Substitutions in an antibody Fv modelled against an AbiEii/AbiGii family toxin

The surface covered by the antibody consisted mainly of helices, together with a connecting loop and a stretch near the C-terminus, and it mixed nonpolar side chains with charged ones. It belonged to a nucleotidyl transferase of the AbiEii/AbiGii toxin family from Actinomycetes, possibly a single domain of that protein. Every structure and every effect on binding described here was predicted by computation, and none was measured.

Target sequence: MCWSTSRSTRRPTGHQTASVAGPTFGLEEHAGRKVIALFDRGEARDFADVYVLAQRYDKDRLLAWAAEVDAGFSLAVFADMTGAVSRFGDDELPVNAEETAALRKFFTAWAAELRTPES

Starting Fv: VH: DVQLVESGGGLVQPGGSRKLSCSASGFTFSKYHMHWVRQAPEKGLEWVAYIWKSAGIAYYADTVKGRFTISRDDPKNTLFLQMTSLRSEDTAMYYCVRRTVGDTPTSLFFWGQGTTLTVSS VL: DIVMTQATSSVPVTPGESVSISCRSSKSLRRRNFPDYLYWFLQRPGQSPQLLIYRASNRASGVPDRFSGSGSGTAFTLTISRLEAEDVGVYYCMQENGNPPTFGAGTKLELK

The predicted pose of the binder on its target:
Amino acid sequence: MCWSTSRSTRRPTGHQTASVAGPTFGLEEHAGRKVIALFDRGEARDFADVYVLAQRYDKDRLLAWAAEVDAGFSLAVFADMTGAVSRFGDDELPVNAEETAALRKFFTAWAAELRTPES
Amino acid sequence: DVQLVESGGGLVQPGGSRKLSCSASGFTFSKYHMHWVRQAPEKGLEWVAYIWKSAGIAYYADTVKGRFTISRDDPKNTLFLQMTSLRSEDTAMYYCVRRTVGDTPTSLFFWGQGTTLTVSS
Amino acid sequence: DIVMTQATSSVPVTPGESVSISCRSSKSLRRRNFPDYLYWFLQRPGQSPQLLIYRASNRASGVPDRFSGSGSGTAFTLTISRLEAEDVGVYYCMQENGNPPTFGAGTKLELK
């Protein structure tokens, strides 16, 4: 679903009922903006931040929230960005050593899920 | 063989409605993002809408928001574009486009042959 | 929306010559750690567009090596060396750096 007249700004459009923008809207917008940071920048911190959120929220939900926050969100580009985790050394990812392997496995699996099969 | 066959075009009066269809074969339709792209002589190519391989997330160009609805019926391998409040500037060839996501796919974009919509009084 | 500009609408060409087509974007298409999301399509008369170049400089499968893409950021070029008669048609650049994807207005190559 697309935001009807939404701007490219990061503000939610005019409002949304209390049920839509209820007590969790700030958490959903925050999560969506972290996914957008990974989409836009793709820095090591952005991977770590999204990895942490993915421990609490489903990947599809995170994607939907990103799409709501920023109409410019492109799933094709995001699929490539998730695969870029391989470009960082272990010491560049701001997680402890035990989490580094799990983080790489998570993004490698997510990139594969986002890609279409080749036949 | 991969095929995308658009239908449903034709002549429509301004303010009218029309539903375009795109019939897909030769690939697993449900695994692909699908797009509508149109081409008018004055405007060239213009992206209209796309829908994720998981129905429920769709994007629209500002020029069509509120008037057009993209949808898909995965069991029937069919993509749709419901158009309402049609204007003369909607006159175009409408293409169904399969978008492949990946690093080195052999076919990133597969275009149908198009169907022509003419909005004229 | 990112506006894609192809300043030249038509270029008369002769088989065997080299031709370059320019495309500019209103916003940088540069991404950290990635090639730019810039694409080139050819539409021959009576046909649907076909992809030539993806991510600024990569040839699509089956595209002859006389086609090459270059540039980054806001300025991109498609170069056709040793042009053949079958290369006539309209060339479009497109960005997919963000939504919506947007196209240039096209540059037509026509014989003579």

Antibody residues are marked HC (heavy chain) or LC (light chain) and numbered sequentially along each chain; unmarked residues belong to the target. In the starting model, the heavy chain covered Leu63, Leu75, Ala76 and the stretch from Glu113 to Pro117. The light chain covered Phe39, the loop at Gly72 and the helical face from Val77 to Arg87. Each mutant was made from, and compared with, the best design so far, called the incumbent.

(1) Changing LC Arg55 to Tyr, in CDR-L2, left performance in silico about the same. The arginine had formed a salt bridge with Asp80, whereas the tyrosine only grazed that residue. The charge pair therefore seemed dispensable, perhaps because LC Tyr37 also offered Asp80 a hydrogen bond. The starting design remained the incumbent.

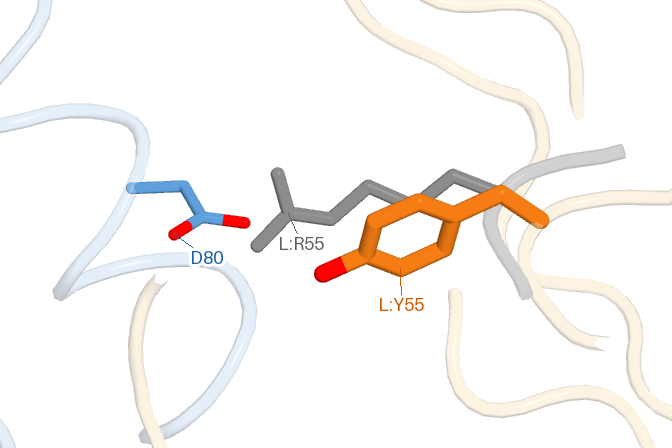
LC Arg55 to Tyr beside Asp80, with the old side chain in gray, the new one in orange and target residues in blue. In every panel, a dashed line is a polar contact in that particular model; the text follows the consensus of the predictions, so the two can differ.

(2) A mutant combining HC Gly56 to Ala with LC Gly98 to Ser outperformed the incumbent in silico. In CDR-L3, the glycine had only brushed Gly72, but the serine hydrogen-bonded to its backbone. Neither residue at HC position 56, in CDR-H2, made a lasting contact, and LC Arg32 lost its salt bridge with Glu43. The new hydrogen bond was a plausible source of the gain, although neither substitution was tested alone. Both were carried forward.

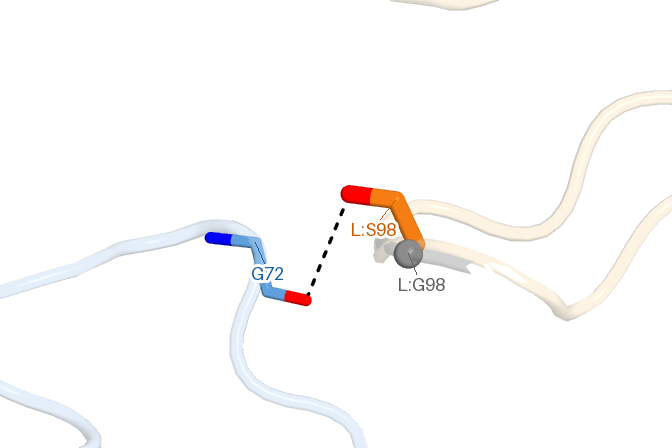
LC Gly98 to Ser, shown with Gly72.

(3) With HC Thr106 changed to Leu, in CDR-H3, the mutant was roughly level with the incumbent in silico. The threonine had no persistent contact, and the leucine merely skimmed Glu118, an acidic residue with little to offer a nonpolar side chain. HC Thr104 gained a hydrogen bond to Glu118 without evident benefit. The substitution was dropped.

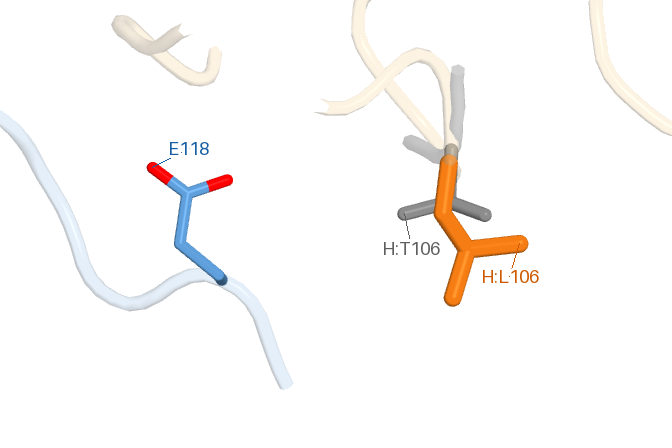
HC Thr106 to Leu, shown with Glu118.

(4) Replacing HC Val101 with Leu, in CDR-H3, gave a mutant that far outperformed the incumbent in silico. The valine had rested against Ala76 and Arg115, with its backbone hydrogen-bonded to Thr116. The leucine lost that bonding but kept the packing and extended it to Leu75. Its longer side chain probably filled this largely nonpolar site more completely, which appeared to outweigh the polar loss. This mutant became the incumbent.

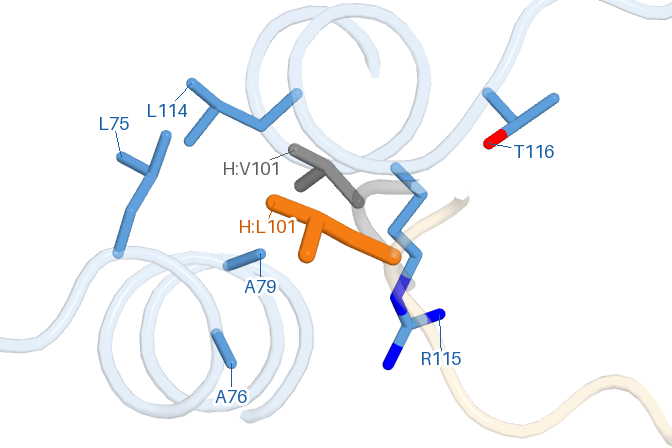
HC Val101 to Leu among Leu75, Ala76, Ala79, Leu114, Arg115 and Thr116.

(5) The substitution of LC Glu96 to Phe, in CDR-L3, underperformed severely in silico. The glutamate had lain against Ala76 and hydrogen-bonded through its own backbone to Ser74. No reliable bound arrangement emerged for the mutant, so its contacts could not be read. A rigid aromatic ring may have crowded the site or displaced the loop. LC Glu96 was retained.

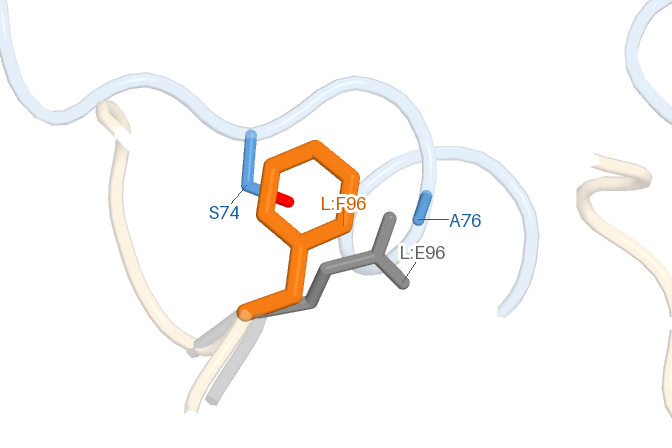
LC Glu96 to Phe, shown with Ser74 and Ala76.

(6) Together, HC Leu101 to Ile and HC Ser107 to Asp underperformed the incumbent in silico. Like leucine, isoleucine contacted Leu75, Ala76 and Arg115, and it regained a backbone hydrogen bond with Thr116. HC position 107 held no stable contact before or after. HC Asp103 formed a salt bridge with Arg115 but also approached the like-charged Asp80. That repulsion, the altered branching or the added charge could each have contributed, and neither substitution was kept.

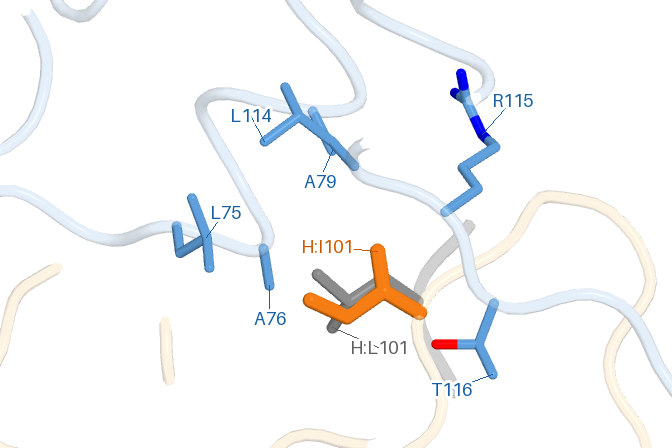
HC Leu101 to Ile, shown with Leu75, Ala76, Arg115 and Thr116.

(7) When LC Arg31 was changed to Leu, in CDR-L1, the mutant underperformed by a wide margin in silico. The arginine had packed against Val77 and hydrogen-bonded to the backbone of Phe39, whereas the mutant could not be placed on the target with confidence. Leucine is shorter and has no polar tip, so the site may have needed both reach and a hydrogen-bond donor. The arginine stayed.

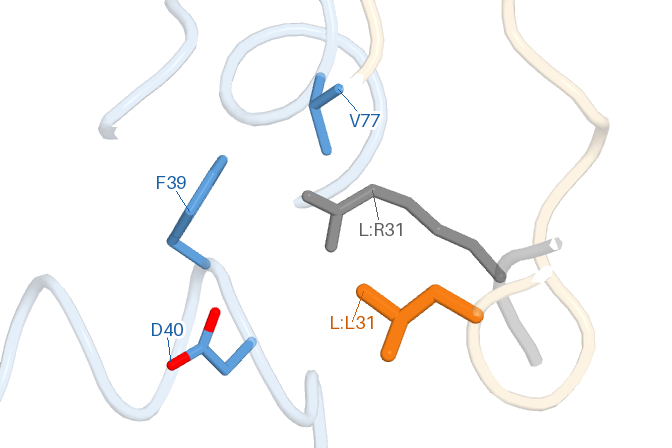
LC Arg31 to Leu near Phe39, Asp40 and Val77, with the mutant laid onto the earlier design's pose.

(8) LC Tyr37 to Ser, also in CDR-L1, underperformed in silico. The tyrosine had covered Val77 and Asp80 and hydrogen-bonded to the latter; the serine scarcely reached Val77. LC Phe34 also lost contact with Ala84 and Arg87, and new packing of HC Leu101 on Ala79 and LC Asn33 on Arg87 did not compensate. A hydroxyl apparently served little purpose without the ring that carried it to the helix. The incumbent stood.

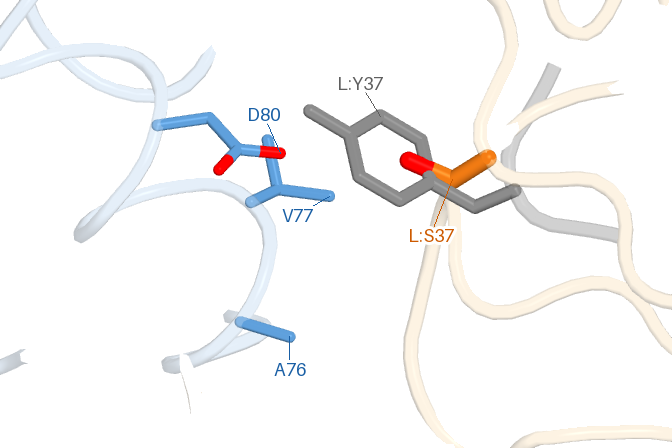
LC Tyr37 to Ser, shown with Ala76, Val77 and Asp80.

(9) Pairing HC Leu101 to Asp with LC Arg31 to Tyr produced a mutant that greatly underperformed in silico. No dependable complex was predicted to replace the leucine's packing on Leu75, Ala76 and Arg115 or the arginine's contacts with Phe39 and Val77. Burying a carboxylate in a nonpolar site is generally costly, but losing the arginine had already proved damaging by itself, so the effect could not be apportioned. Both were discarded.

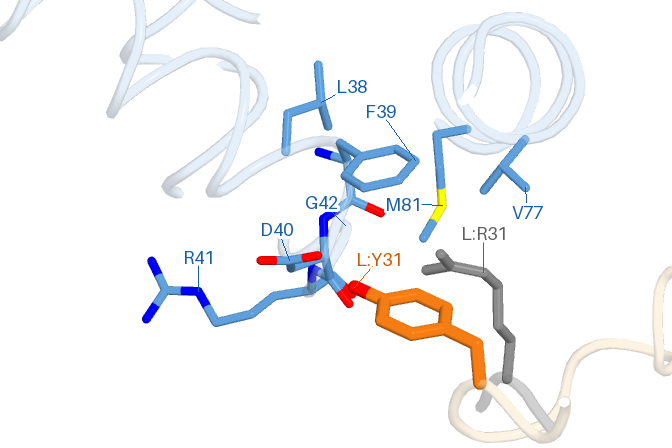
LC Arg31 to Tyr near Phe39, Asp40, Val77 and Met81, with the mutant laid onto the earlier design's pose.

(10) The mutant carrying HC Leu101 to Ile and HC Pro105 to Asp underperformed in silico. Isoleucine again kept the leucine's packing partners and restored hydrogen bonding to Thr116, while neither residue at HC position 105 engaged the target steadily. The contacts did not explain the decline. Isoleucine may have fitted less closely, or removing the proline may have loosened CDR-H3. Neither change was adopted.

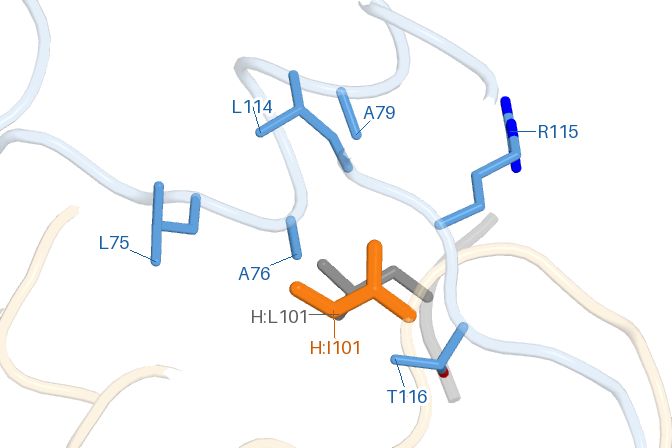
HC Leu101 to Ile among Leu75, Ala76, Ala79, Leu114, Arg115 and Thr116.

(11) Introduced together, HC Trp52 to Tyr and HC Thr100 to Val outperformed the incumbent in silico. In CDR-H2, the tyrosine kept the tryptophan's contacts with Leu63 and Leu75, gave up Phe73, and added Asp60 and Leu114. HC Tyr50 now met Leu75 and HC Ala56 met Asp60, although HC Ile57 left Ala64. In CDR-H3, the threonine's packing on Thr116 gave way to glancing valine contacts with Arg115 and Thr116. The smaller ring may have let CDR-H2 settle more closely, but its contribution was not isolated. Both substitutions entered the incumbent.

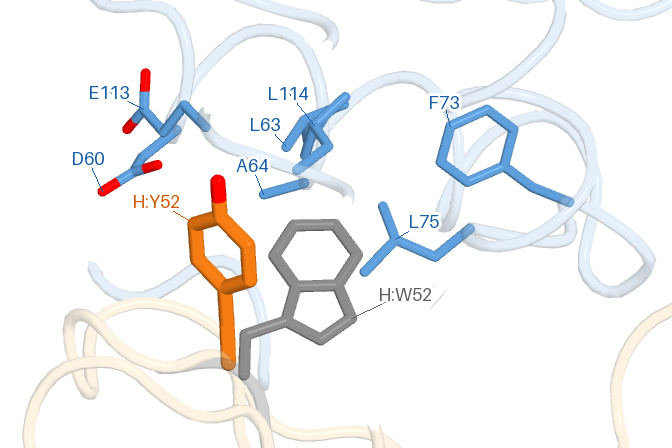
HC Trp52 to Tyr, shown with Asp60, Leu63, Phe73, Leu75 and Leu114.

(12) Reverting HC Tyr52 to Trp while changing HC Leu101 to Ile made the design underperform in silico. The tryptophan still touched Leu63, Leu75 and Leu114 but not Asp60. HC Ser54 also lost its hydrogen bond to Asp60, and HC Lys53 its packing on Glu113. Isoleucine kept the same partners as leucine. These losses were consistent with tyrosine suiting CDR-H2 better, although every mutant containing HC Ile101 had underperformed. The incumbent was unchanged.

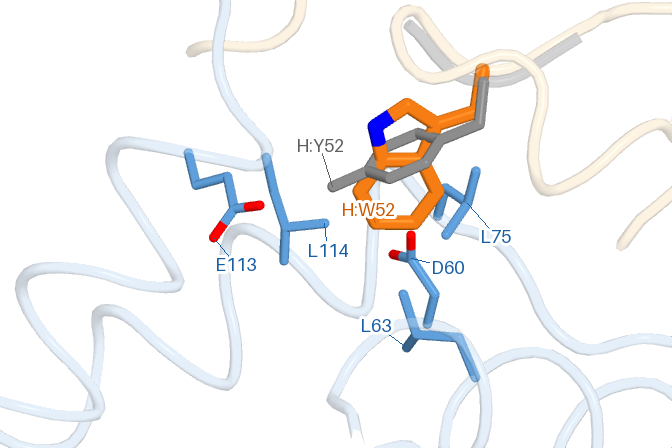
HC Tyr52 to Trp, shown with Asp60, Leu63, Leu75, Glu113 and Leu114.

(13) HC Ile57 to Val, combined with LC Asn97 to Thr, made no clear difference in silico. The shorter CDR-H2 side chain traded Asp60 and Leu63 for Ala64, while threonine, like asparagine, stayed at the fringe of Ser74 and Val77. Elsewhere, LC Arg32 bonded to the backbone of Arg41 and LC Tyr37 reached Ala76, but LC Phe34 left Arg87. These exchanges seemed to balance, and the pair was not kept.

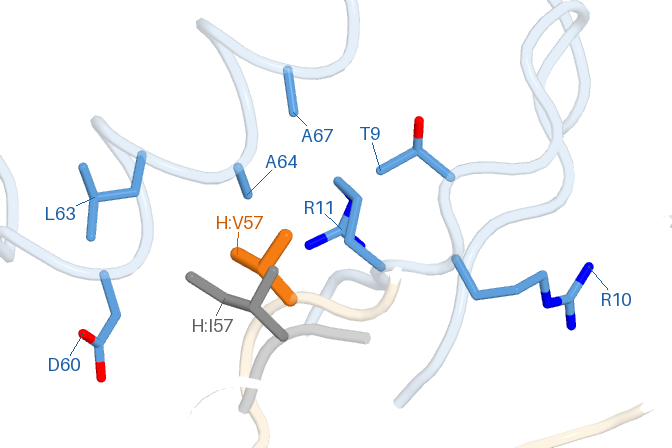
HC Ile57 to Val, shown with Asp60, Leu63, Ala64 and Ala67.

(14) Changing LC Pro101 to Tyr, in CDR-L3, yielded a mutant that approximately matched the incumbent in silico. The proline had made no regular contact, whereas the tyrosine hydrogen-bonded to Ser74. LC Asn99 bonded to the backbone of Phe73 and LC Arg32 to that of Arg41, and LC Arg32 replaced LC Phe34 against Arg87. The added hydrogen bonds may have done little more than replace those made with water. The proline was retained.

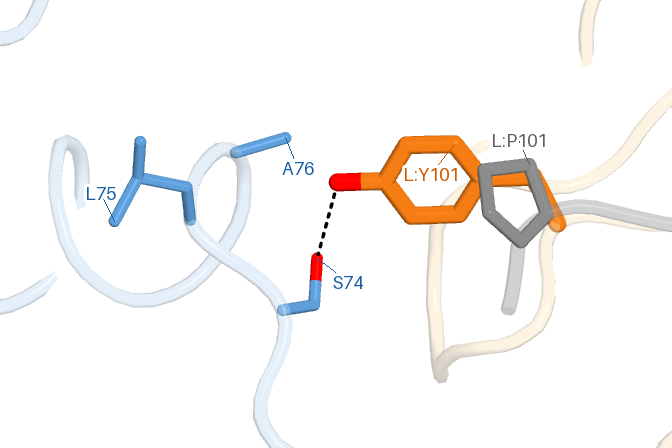
LC Pro101 to Tyr, shown with Ser74, Leu75 and Ala76.

(15) The combination of HC Leu101 to Ser and LC Asn99 to Glu underperformed drastically in silico. The leucine had occupied the site at Leu75, Ala76 and Arg115, and the CDR-L3 asparagine had packed on Gly72 and paired with it backbone to backbone. The mutant's placement was too uncertain to interpret. Serine probably left the nonpolar site underfilled, and glutamate may have disturbed the loop pairing, but these effects were not separated. Both were rejected.

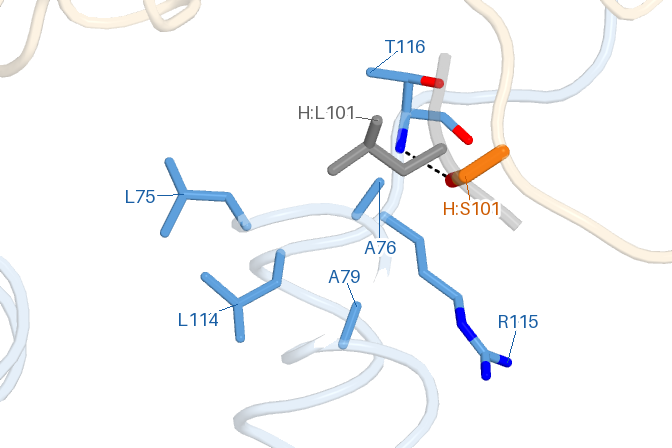
HC Leu101 to Ser, shown with Leu75, Ala76, Leu114 and Arg115.

(16) With HC Leu101 changed to Val and LC Tyr37 to Arg, the mutant heavily underperformed in silico. Valine kept Ala76 and regained a backbone bond with Thr116 but lost Leu75 and Arg115. Arginine retained the tyrosine's contact with Val77, formed a salt bridge with Asp80, and packed and hydrogen-bonded at Ala76. LC Arg31 and LC Asn99 also gained hydrogen bonds, but HC His33, HC Tyr52 and HC Lys53 lost packing on Leu75, Asp60 and Glu113, respectively. Given mutant 4, the valine could plausibly account for much of the decline, leaving the arginine's own effect unknown. Neither was carried forward.

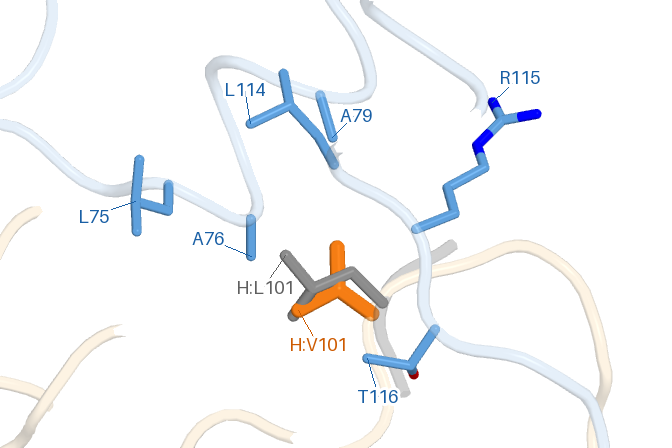
HC Leu101 to Val, shown with Leu75, Ala76, Arg115 and Thr116.

(17) A mutant bearing HC Tyr32 to Phe and LC Tyr37 to Ser underperformed the incumbent in silico. In CDR-H1, phenylalanine lay against Pro117 as tyrosine had. Serine again lost Asp80 and only brushed Val77. LC Asn33 took over from LC Phe34 at Arg87, and HC Tyr52 lost Asp60. Because the serine had underperformed alone in mutant 8, it was the likelier cause. The incumbent was kept.

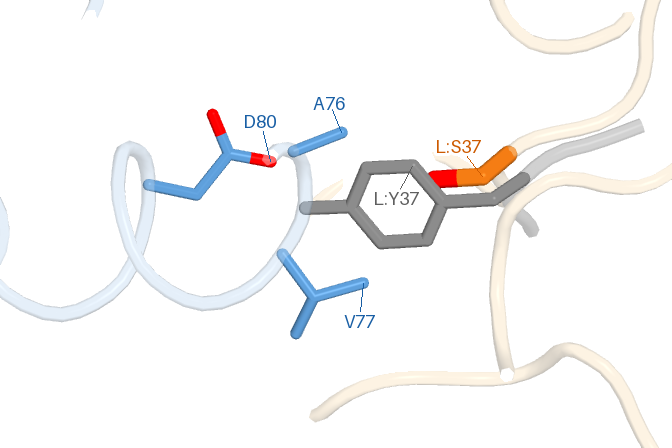
LC Tyr37 to Ser beside Ala76, Val77 and Asp80.

The best design overall was mutant 11, which far outperformed the starting Fv in silico and had a confidently predicted interface. It carried HC Trp52 to Tyr, HC Gly56 to Ala, HC Thr100 to Val, HC Val101 to Leu and LC Gly98 to Ser.

Final Fv: VH: DVQLVESGGGLVQPGGSRKLSCSASGFTFSKYHMHWVRQAPEKGLEWVAYIYKSAAIAYYADTVKGRFTISRDDPKNTLFLQMTSLRSEDTAMYYCVRRVLGDTPTSLFFWGQGTTLTVSS VL: DIVMTQATSSVPVTPGESVSISCRSSKSLRRRNFPDYLYWFLQRPGQSPQLLIYRASNRASGVPDRFSGSGSGTAFTLTISRLEAEDVGVYYCMQENSNPPTFGAGTKLELK

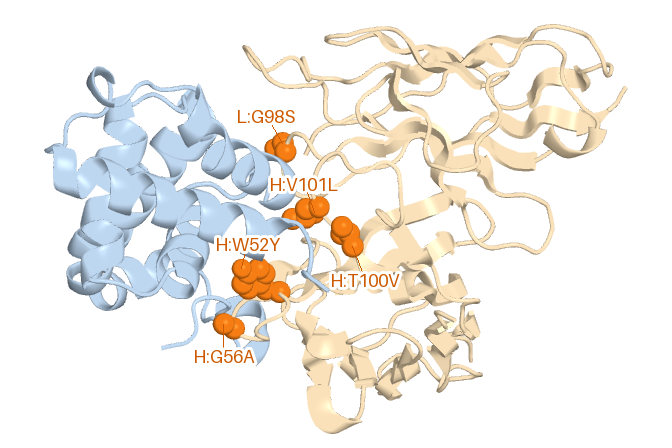
The final complex, with the target in pale blue, the Fv in pale orange and side chains that differ from the start as orange spheres.

The predictions favored, above all, close nonpolar packing around Leu75 and Ala76, best supplied by leucine at HC position 101. Next to it, they favored tyrosine at HC position 52, spanning Asp60, Leu63, Leu75 and Leu114, although that preference rested on paired substitutions. On the light chain, they favored the long arginine at position 31 against Phe39 and Val77, and tyrosine at position 37, with its ring on the helix and its hydroxyl available to Asp80. At the target loop from Gly72 to Ser74, the preferred design used the polar residues LC Glu96, LC Ser98 and LC Asn99, with hydrogen bonds that involved the backbone of one or both partners.

The clearest choices to avoid were phenylalanine at LC position 96, leucine at LC position 31 and serine at LC position 37. Shorter, beta-branched or polar residues at HC position 101 were also disfavored, though only valine was compared with leucine in isolation. Extra hydrogen bonds and salt bridges were no dependable guide to predicted binding, and the models favored keeping the central packing intact over adding them.